Scientist: How does an antibody grip a site where exposed strand backbone and small hydrophobic patches lie among charges of both signs? That is the problem on this minor tail protein.

The target is: MAEGWTKDPGAKLDYHFDWIRWLEAGESITTSTFEVTAGLTVENTENVATNTTVWLSGGQRGQAYTITNRVVTSAGRIDERSAILRVRDR

The starting Fv, numbered sequentially along each chain, is: VH: EVQLQQSGAELVRAGSSVKMSCKASGYTFTKWVMNWVKQRPGQGLEWIGYIETLKGEAKYNEKFKGKTTLTVDKSSSTAYMQLRSLTSEDSAVYFCARYGFGGYPHAMAYWGQGTTLTVSS VL: DIQMTQTTSSLSASLGDRVTISCRASQDINNNLNWYQQKPDGTVSLLIYYASNLASGVPSRFSGSGSGTDYSLTISNLEQEDIATYFCQQAYSEPTTFGGGTKLEIK

A model of the two together, with the target as the first chain:
């Protein structure tokens, strides 16, 4: 279970999910989607082989947001994982 | 122990719509996409698309966009395929199929028994 | 789309024979080739995946071979239960596509 991510309110930063331990040998991510709690902006997304990336901006000081990544693999398997992003109060 | 049970044969009029089902058992339904395949007499098998069963997002073979809609009901572990604006070209056997053999993609290891659709003029 | 061609649509053989069914892809598919058997009652099952691996429960008289664009399914020591139509499928690129099938009959 990933501990929380952080960002400053004005920052635009990238965040990663590493799927390698869940994937079987030879299996890769073919689709990746992100859902975020209202208040954050998804600026861009990317998936390369076993990793997924989301660029996030926004969020209110002192608030926590849930980031959920859902993937479909080259073997037709589906899973999702979540992380908590905390926007710094100061 | 993986089983895919499809709904019974359909006889429908041209121009109408039909919805057929594929009930899954023996595995966690939301962990695997569900494929649909068409077989016309004298023509081989055609991949229609699959549905991502956790959130219900479908991916279609371009040939079947506009003709087909794939949906799921997670509570009953059932996938559905709806065909609209039926013509005689839609008369076929339709299969649901699930991939198997983790790590090697796109081999359909589990097949339903097929649903025969006959479209009358 | 990648076209899969099975030039032999129908084939007759005797019990005990060795039969080879061919499949050609319109481009290199790097062994991403599966074989399926459809029995006369319409049931479909996976025989071979990734060109040459037997699916679980498939008799050893079935084997797959080939590479690049040319692939084959071989049935040795043909049995009555092998009456079926055999399809190849490429799993290299979307949309996944199938050959037209080869119907095998016993004399």
């Amino acid at each position: 279970m990933a501990e929380g991510w952080t960002k400053d309110p004005g920052a635009k930063l990238d965040y990663h999910f590493d799927w390698i331990r869940w994937l079987e040998a030879g299996e890769s991510i073919t689709t990746s989607t992100f859902e975020v709690t209202a208040g954050l902006t998804v600026e861009n997304t990317e998936n390369v082989a076993t990793n997924t990336t989301v660029w996030l901006s926004g969020g209110q000081r002192g608030q926590a947001y849930t980031i959920t990544n859902r993937v479909v693999t080259s073997a037709g398997r589906i899973d999702e994982r979540s992380a908590i992003l905390r926007v710094r109060d100061r | 122990e993986v089983q895919l049970q499809q709904s019974g044969a359909e006889l429908v009029r041209a121009g109408s719509s039909v919805k057929m089902s594929c009930k899954a058992s023996g595995y966690t339904f939301t962990k695997w996409v569900m494929n649909w395949v068409k077989q016309r007499p004298g023509q081989g098998l055609e991949w229609i698309g699959y549905i991502e069963t956790l959130k219900g997002e479908a991916k279609y073979n371009e040939k079947f966009k506009g003709k087909t809609t794939l949906t799921v009901d997670k509570s009953s572990s059932t996938a559905y395929m709806q065909l609209r604006s039926l013509t005689s070209e839609d008369s076929a056997v339709y299969f649901c199929a699930r991939y198997g053999f983790g790590g090697y993609p796109h081999a359909m290891a589990y097949w339903g028994q097929g649903t025969t659709l006959t479209v009358s003029s | 789309d990648i076209q899969m061609t099975q030039t032999t649509s129908s084939l007759s053989a005797s019990l005990g024979d060795r039969v080879t069914i061919s499949c050609r892809a319109s481009q290199d598919i790097n062994n991403n080739l599966n074989w399926y058997q459809q029995k006369p009652d319409g049931t479909v099952s996976l025989l071979i995946y990734y060109a040459s691996n037997l699916a679980s429960g498939v008799p050893s008289r079935f084997s797959g071979s080939g590479s690049g664009t040319d692939y084959s399914l071989t049935i040795s020591n043909l049995e009555q239960e092998d009456i079926a139509t055999y399809f190849c499928q490429q799993a290299y690129s979307e949309p996944t596509t199938f050959g037209g099938g080869t119907k095998l009959e016993i004399k």

Colleague: Every structure and binding outcome here is a prediction from modeling, with nothing measured. Initially, heavy-chain K31 and V33 form backbone hydrogen bonds with target I78 and G76, while heavy-chain E52 and E57 form salt bridges with target R70. Each variant is compared with the reference, the best design so far.

Scientist: What does heavy-chain L54Y/E57Q do?

Colleague: It is predicted to weaken binding. Heavy-chain L54 rests against target R70, I78 and E80, and the variant has no reliable placement. Tyrosine may crowd that patch, and glutamine lacks the charge that pairs with R70.

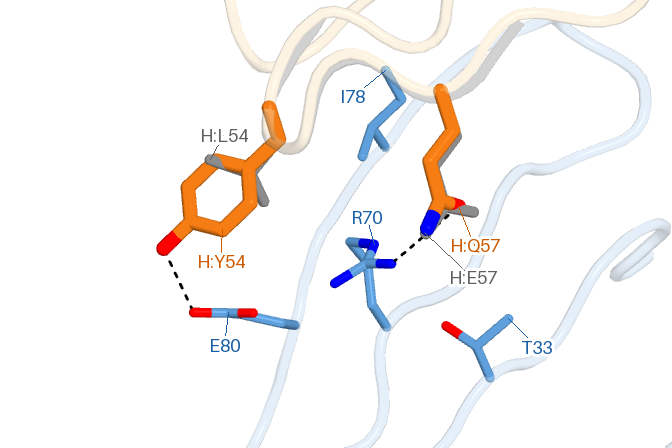
Heavy-chain L54Y/E57Q near target R70, I78 and E80, with old side chains gray, new ones orange and target residues blue. These views use one predicted model apiece and draw its polar contacts as dashes; the discussion ignores those that don't recur across predictions.

Scientist: And heavy-chain Y50W/L54F?

Colleague: That is predicted to be strongly deleterious. Heavy-chain Y50 only grazes target T31 and V72. With both side chains enlarged, no convincing complex emerges, possibly through crowding.

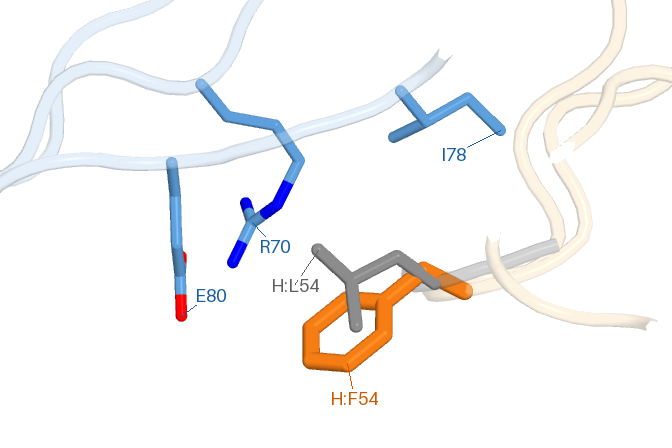
Heavy-chain L54F beside target R70, I78 and E80.

Scientist: What about heavy-chain V33Q/E52M?

Colleague: Binding is predicted to weaken greatly. Both original residues contact target I78, and methionine cannot keep the salt bridge to target R70. That loss may matter, but the new geometry is uncertain.

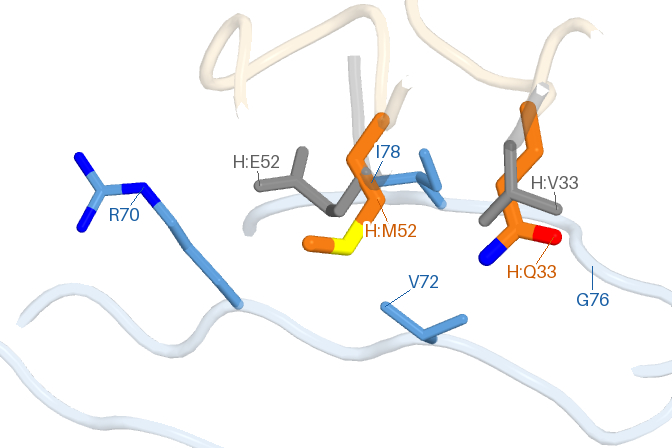
Heavy-chain V33Q/E52M with target R70, V72, G76 and I78.

Scientist: How does heavy-chain G102V/P105L fare?

Colleague: It is predicted to be neutral. Where glycine skims target E24, valine meets E24, E27, A75 and R77, while leucine keeps proline's contact with target S74. The added packing brings no evident gain.

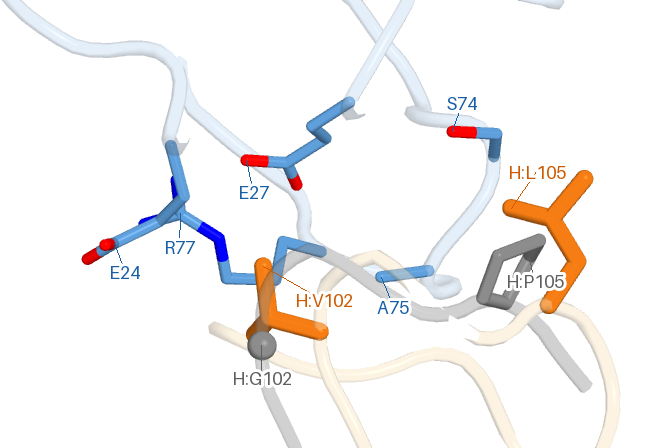
Heavy-chain G102V/P105L with target E24, E27, S74, A75 and R77.

Scientist: And heavy-chain L54I/P105F?

Colleague: This pair is predicted to be highly deleterious. The original contacts, including target I78 and S74, give way to an unresolved arrangement. Isoleucine's earlier branching or phenylalanine's bulk could be responsible.

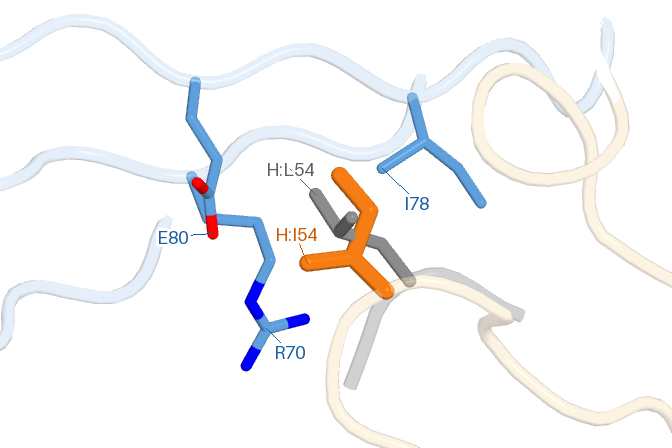
Heavy-chain L54I beside target R70, I78 and E80.

Scientist: What happens with heavy-chain G102S/G103N?

Colleague: The effect is predicted to be neutral. The glycines only brush the target loop around E24, and neither replacement makes a lasting contact, so little seems to be lost.

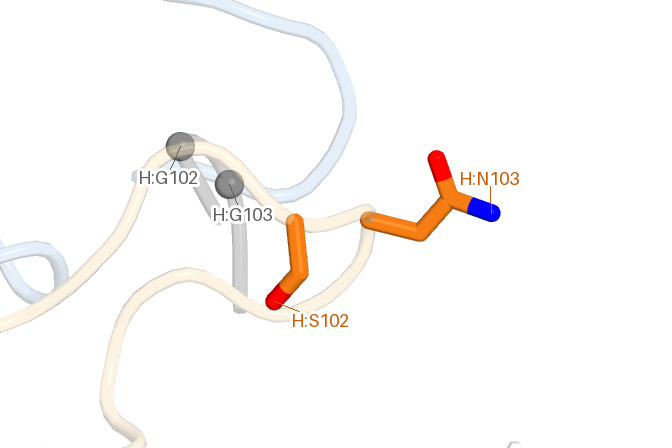
Heavy-chain G102S/G103N, with the old binder laid onto the new pose and no target residue near enough to draw.

Scientist: And heavy-chain Y99G/G103A?

Colleague: It too is predicted to be neutral. Removing the tyrosine gives up most packing against target A75 and G76, while alanine settles against target E24, G26 and E27. These effects may cancel.

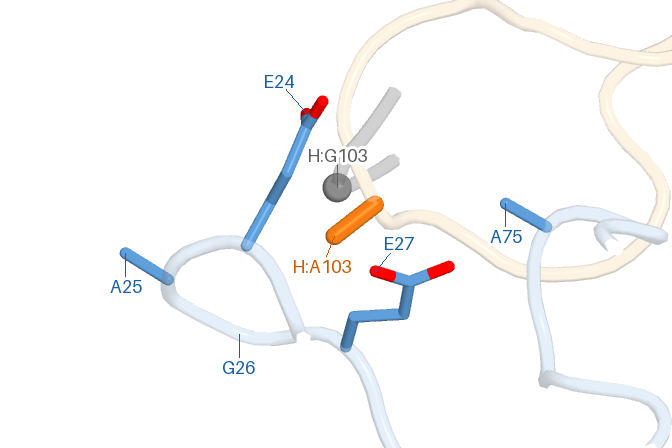
Heavy-chain G103A near target E24, G26 and E27.

Scientist: What does heavy-chain K31H/Y50F do?

Colleague: It is predicted to weaken binding sharply. Heavy-chain K31 forms a salt bridge with target D79, which mostly uncharged histidine would replace poorly. Without a dependable structure, the missing tyrosine hydroxyl remains a possible cause too.

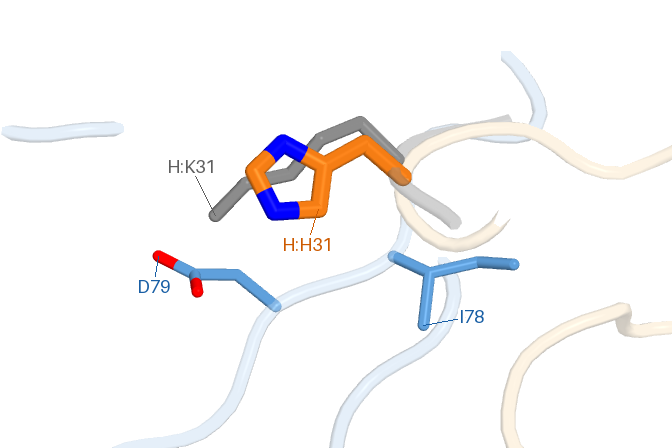
Heavy-chain K31H beside target I78 and D79.

Scientist: And heavy-chain K31Y/G103S?

Colleague: That is predicted to be strongly deleterious, with no trustworthy placement. Since heavy-chain position 103 tolerates alanine and asparagine in other variants, losing the charge opposite target D79 is the likelier cause.

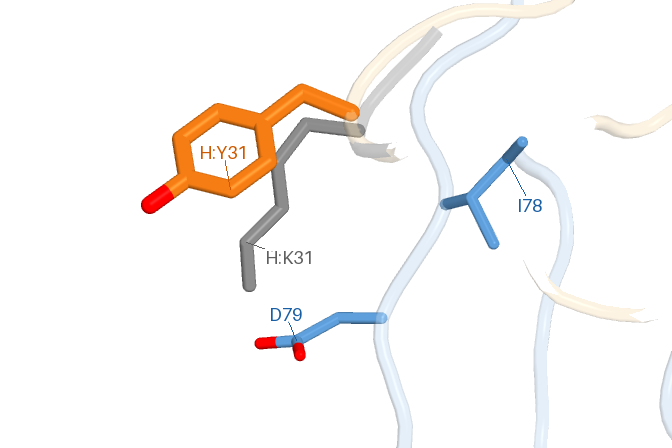
Heavy-chain K31Y near target I78 and D79, with the variant laid onto the earlier pose.

Scientist: What about heavy-chain G103P with light-chain S93P?

Colleague: The pair is predicted to be beneficial, and both changes enter the reference. Heavy-chain P103 rests on target G26, which glycine only skims. Light-chain position 93 has no persistent target contact before or after. Either proline might stiffen its loop, but their contributions cannot be separated.

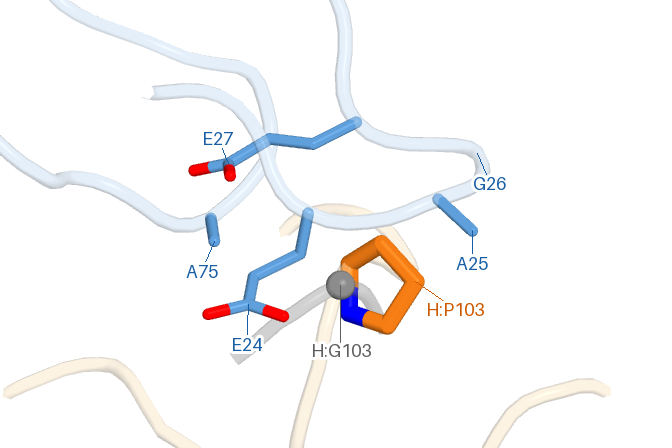
Heavy-chain G103P with target E24, A25, G26, E27 and A75.

Scientist: How does heavy-chain V33I/E52D compare?

Colleague: It is predicted to weaken binding greatly. In the reference, both residues lie against target V72 and I78, but the variant cannot be placed reliably. Aspartate may fall short of target R70, and isoleucine may overfill the valine's space.

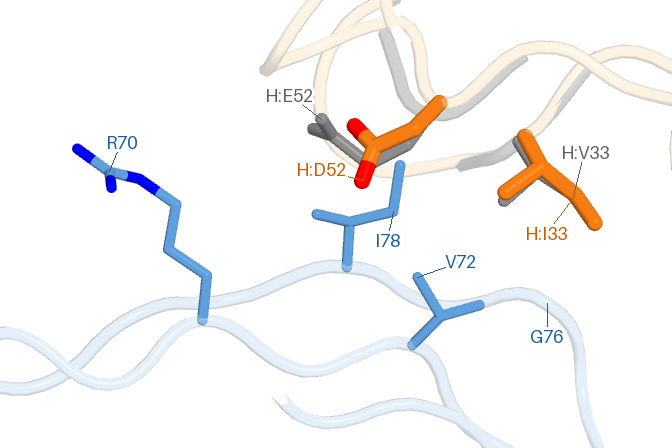
Heavy-chain V33I/E52D with target R70, V72, G76 and I78.

Scientist: And heavy-chain Y99H/P105L?

Colleague: This variant is predicted to strengthen binding and becomes the reference. Histidine keeps tyrosine's packing against target A75 and adds a hydrogen bond to its backbone. Leucine reaches target E24, E27 and A75, where proline only grazes S74. Heavy-chain H106 gains a hydrogen bond to target S74, while heavy-chain P103 leaves target G26. P105L also appears in a neutral pair, so any benefit from it may depend on its neighbors.

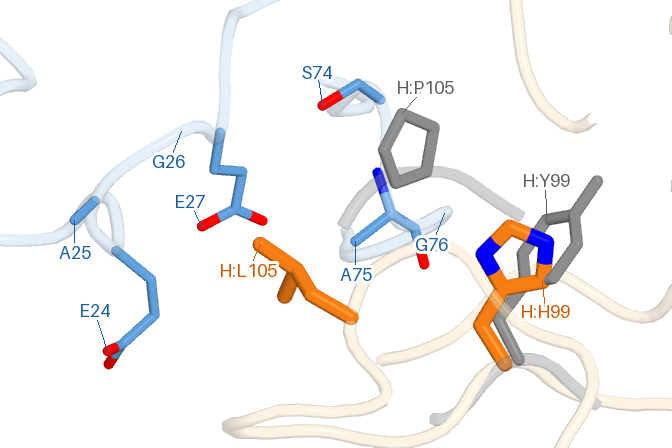
Heavy-chain Y99H/P105L near target E24, E27, S74 and A75, with the old binder laid onto the new pose.

Scientist: What does heavy-chain Y50Q/E52D do?

Colleague: It is predicted to be deleterious. Glutamine loses tyrosine's faint contacts, and aspartate loses the salt bridge to target R70. Heavy-chain E57 also loses its bridge, and heavy-chain L54 leaves target R70 and E80. This suggests that reach matters as well as charge.

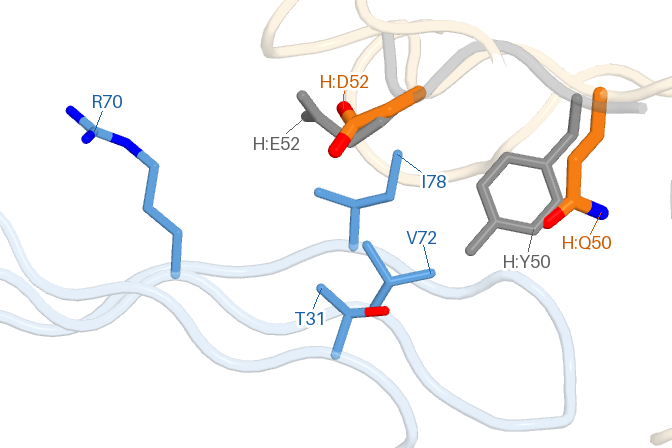
Heavy-chain Y50Q/E52D with target T31, R70, V72 and I78.

Scientist: And heavy-chain V33H/E52W?

Colleague: Binding is predicted to weaken severely. Two rings replace side chains that fit against target I78, and a charge facing target R70 disappears. Crowding is plausible, though the new contacts are unresolved.

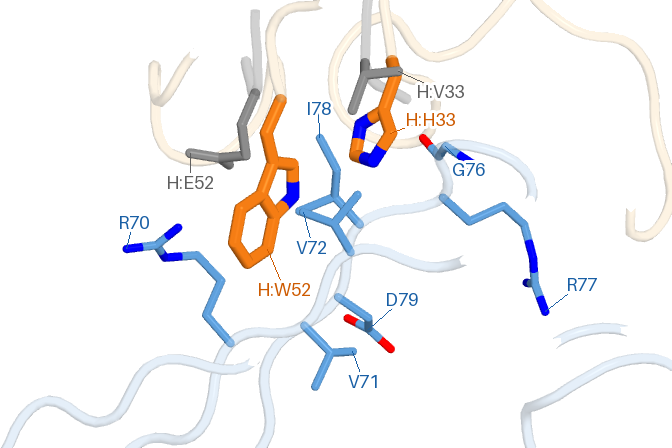
Heavy-chain V33H/E52W near target R70, G76 and I78, with the variant laid onto the earlier pose.

Scientist: What about heavy-chain Y50D/E52W?

Colleague: It is predicted to be highly deleterious, with no clear bound arrangement. An acid at heavy-chain position 50 apparently cannot compensate when tryptophan replaces the glutamate that pairs with target R70.

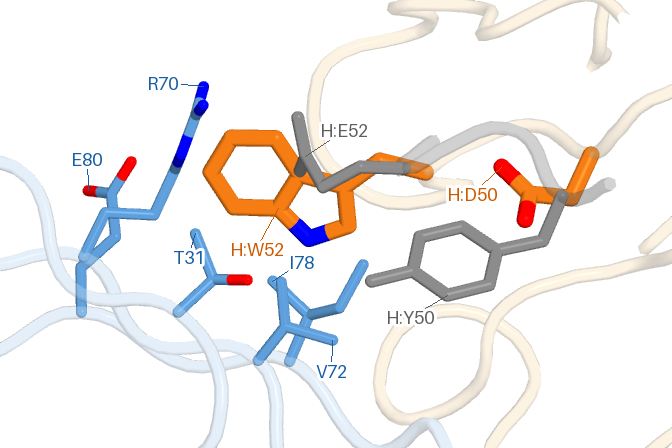
Heavy-chain Y50D/E52W with target T31, R70, V72 and I78.

Scientist: And heavy-chain T30N/F101R?

Colleague: This pair is predicted to be beneficial and joins the reference. Phenylalanine lies against target E24 and R77; arginine forms a salt bridge with E24, despite sitting near positive R77. Heavy-chain G102 gains a backbone hydrogen bond to target E24, and light-chain Y92 meets target S74, although heavy-chain H99 loses its hydrogen bond and heavy-chain L105 its E24 contact. Heavy-chain position 30 only brushes target I78 either way, so arginine is the likelier contributor, though it is not tested alone.

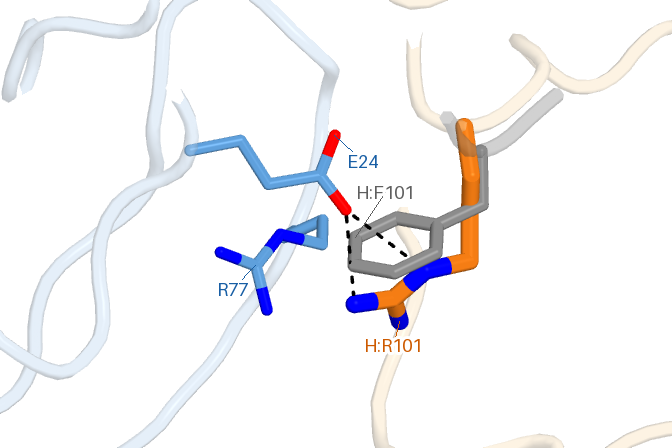
Heavy-chain F101R beside target E24 and R77.

Scientist: How does heavy-chain V33I/K55Q fare?

Colleague: It is predicted to weaken binding greatly. The valine sits against target G76 and I78, the lysine against target R70, and the variant's placement is uncertain. Isoleucine again may be too large, but losing lysine could also matter.

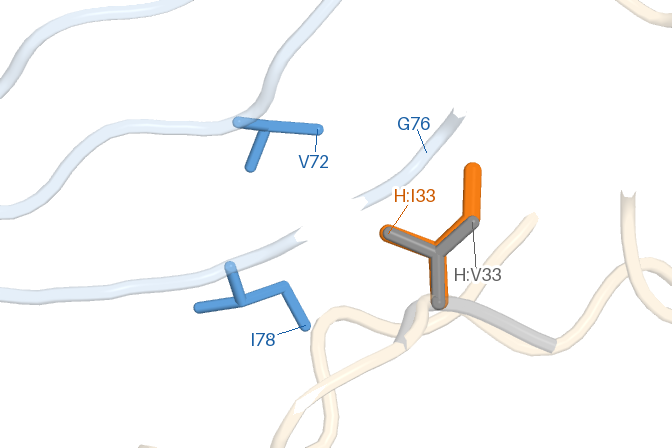
Heavy-chain V33I with target V72, G76 and I78.

Scientist: Which design comes out best overall?

Colleague: The one carrying heavy-chain T30N/Y99H/F101R/G103P/P105L and light-chain S93P. It is predicted to bind far better than the start, with moderate confidence in the modeled interface.

Its sequence is: VH: EVQLQQSGAELVRAGSSVKMSCKASGYTFNKWVMNWVKQRPGQGLEWIGYIETLKGEAKYNEKFKGKTTLTVDKSSSTAYMQLRSLTSEDSAVYFCARHGRGPYLHAMAYWGQGTTLTVSS VL: DIQMTQTTSSLSASLGDRVTISCRASQDINNNLNWYQQKPDGTVSLLIYYASNLASGVPSRFSGSGSGTDYSLTISNLEQEDIATYFCQQAYPEPTTFGGGTKLEIK

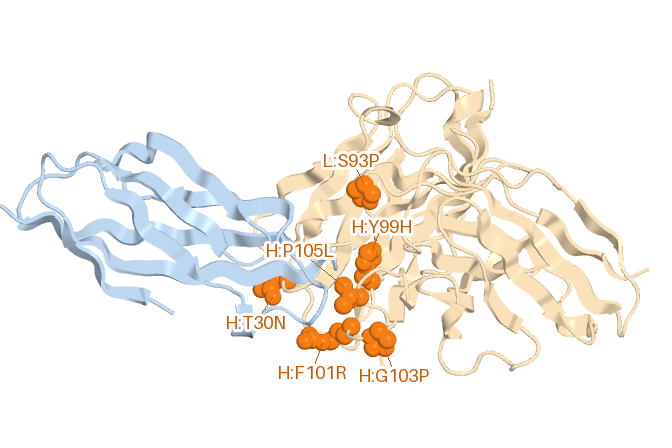
The final complex, with the target pale blue, the binder pale orange and side chains that differ from the start as orange spheres.

Scientist: So what does this target want from a binder?

Colleague: The predictions favor preserving the grip on its strands. That means backbone pairing through heavy-chain K31 and V33, a positive side chain facing target D79, and compact valine and leucine at heavy-chain positions 33 and 54 against target I78. Glutamates at heavy-chain positions 52 and 57 supply the charge and reach for target R70. Enlarging, shortening or neutralizing these residues looks best avoided, although paired changes leave individual blame uncertain.

The predicted room for improvement lies mainly in the third heavy-chain binding loop. The favored combination has arginine at 101 facing target E24, histidine at 99 and leucine at 105 against target A75, proline at 103, and histidine at 106 hydrogen bonding to target S74. Extra packing alone does not reliably help there; charge pairing and loop shape appear to matter too.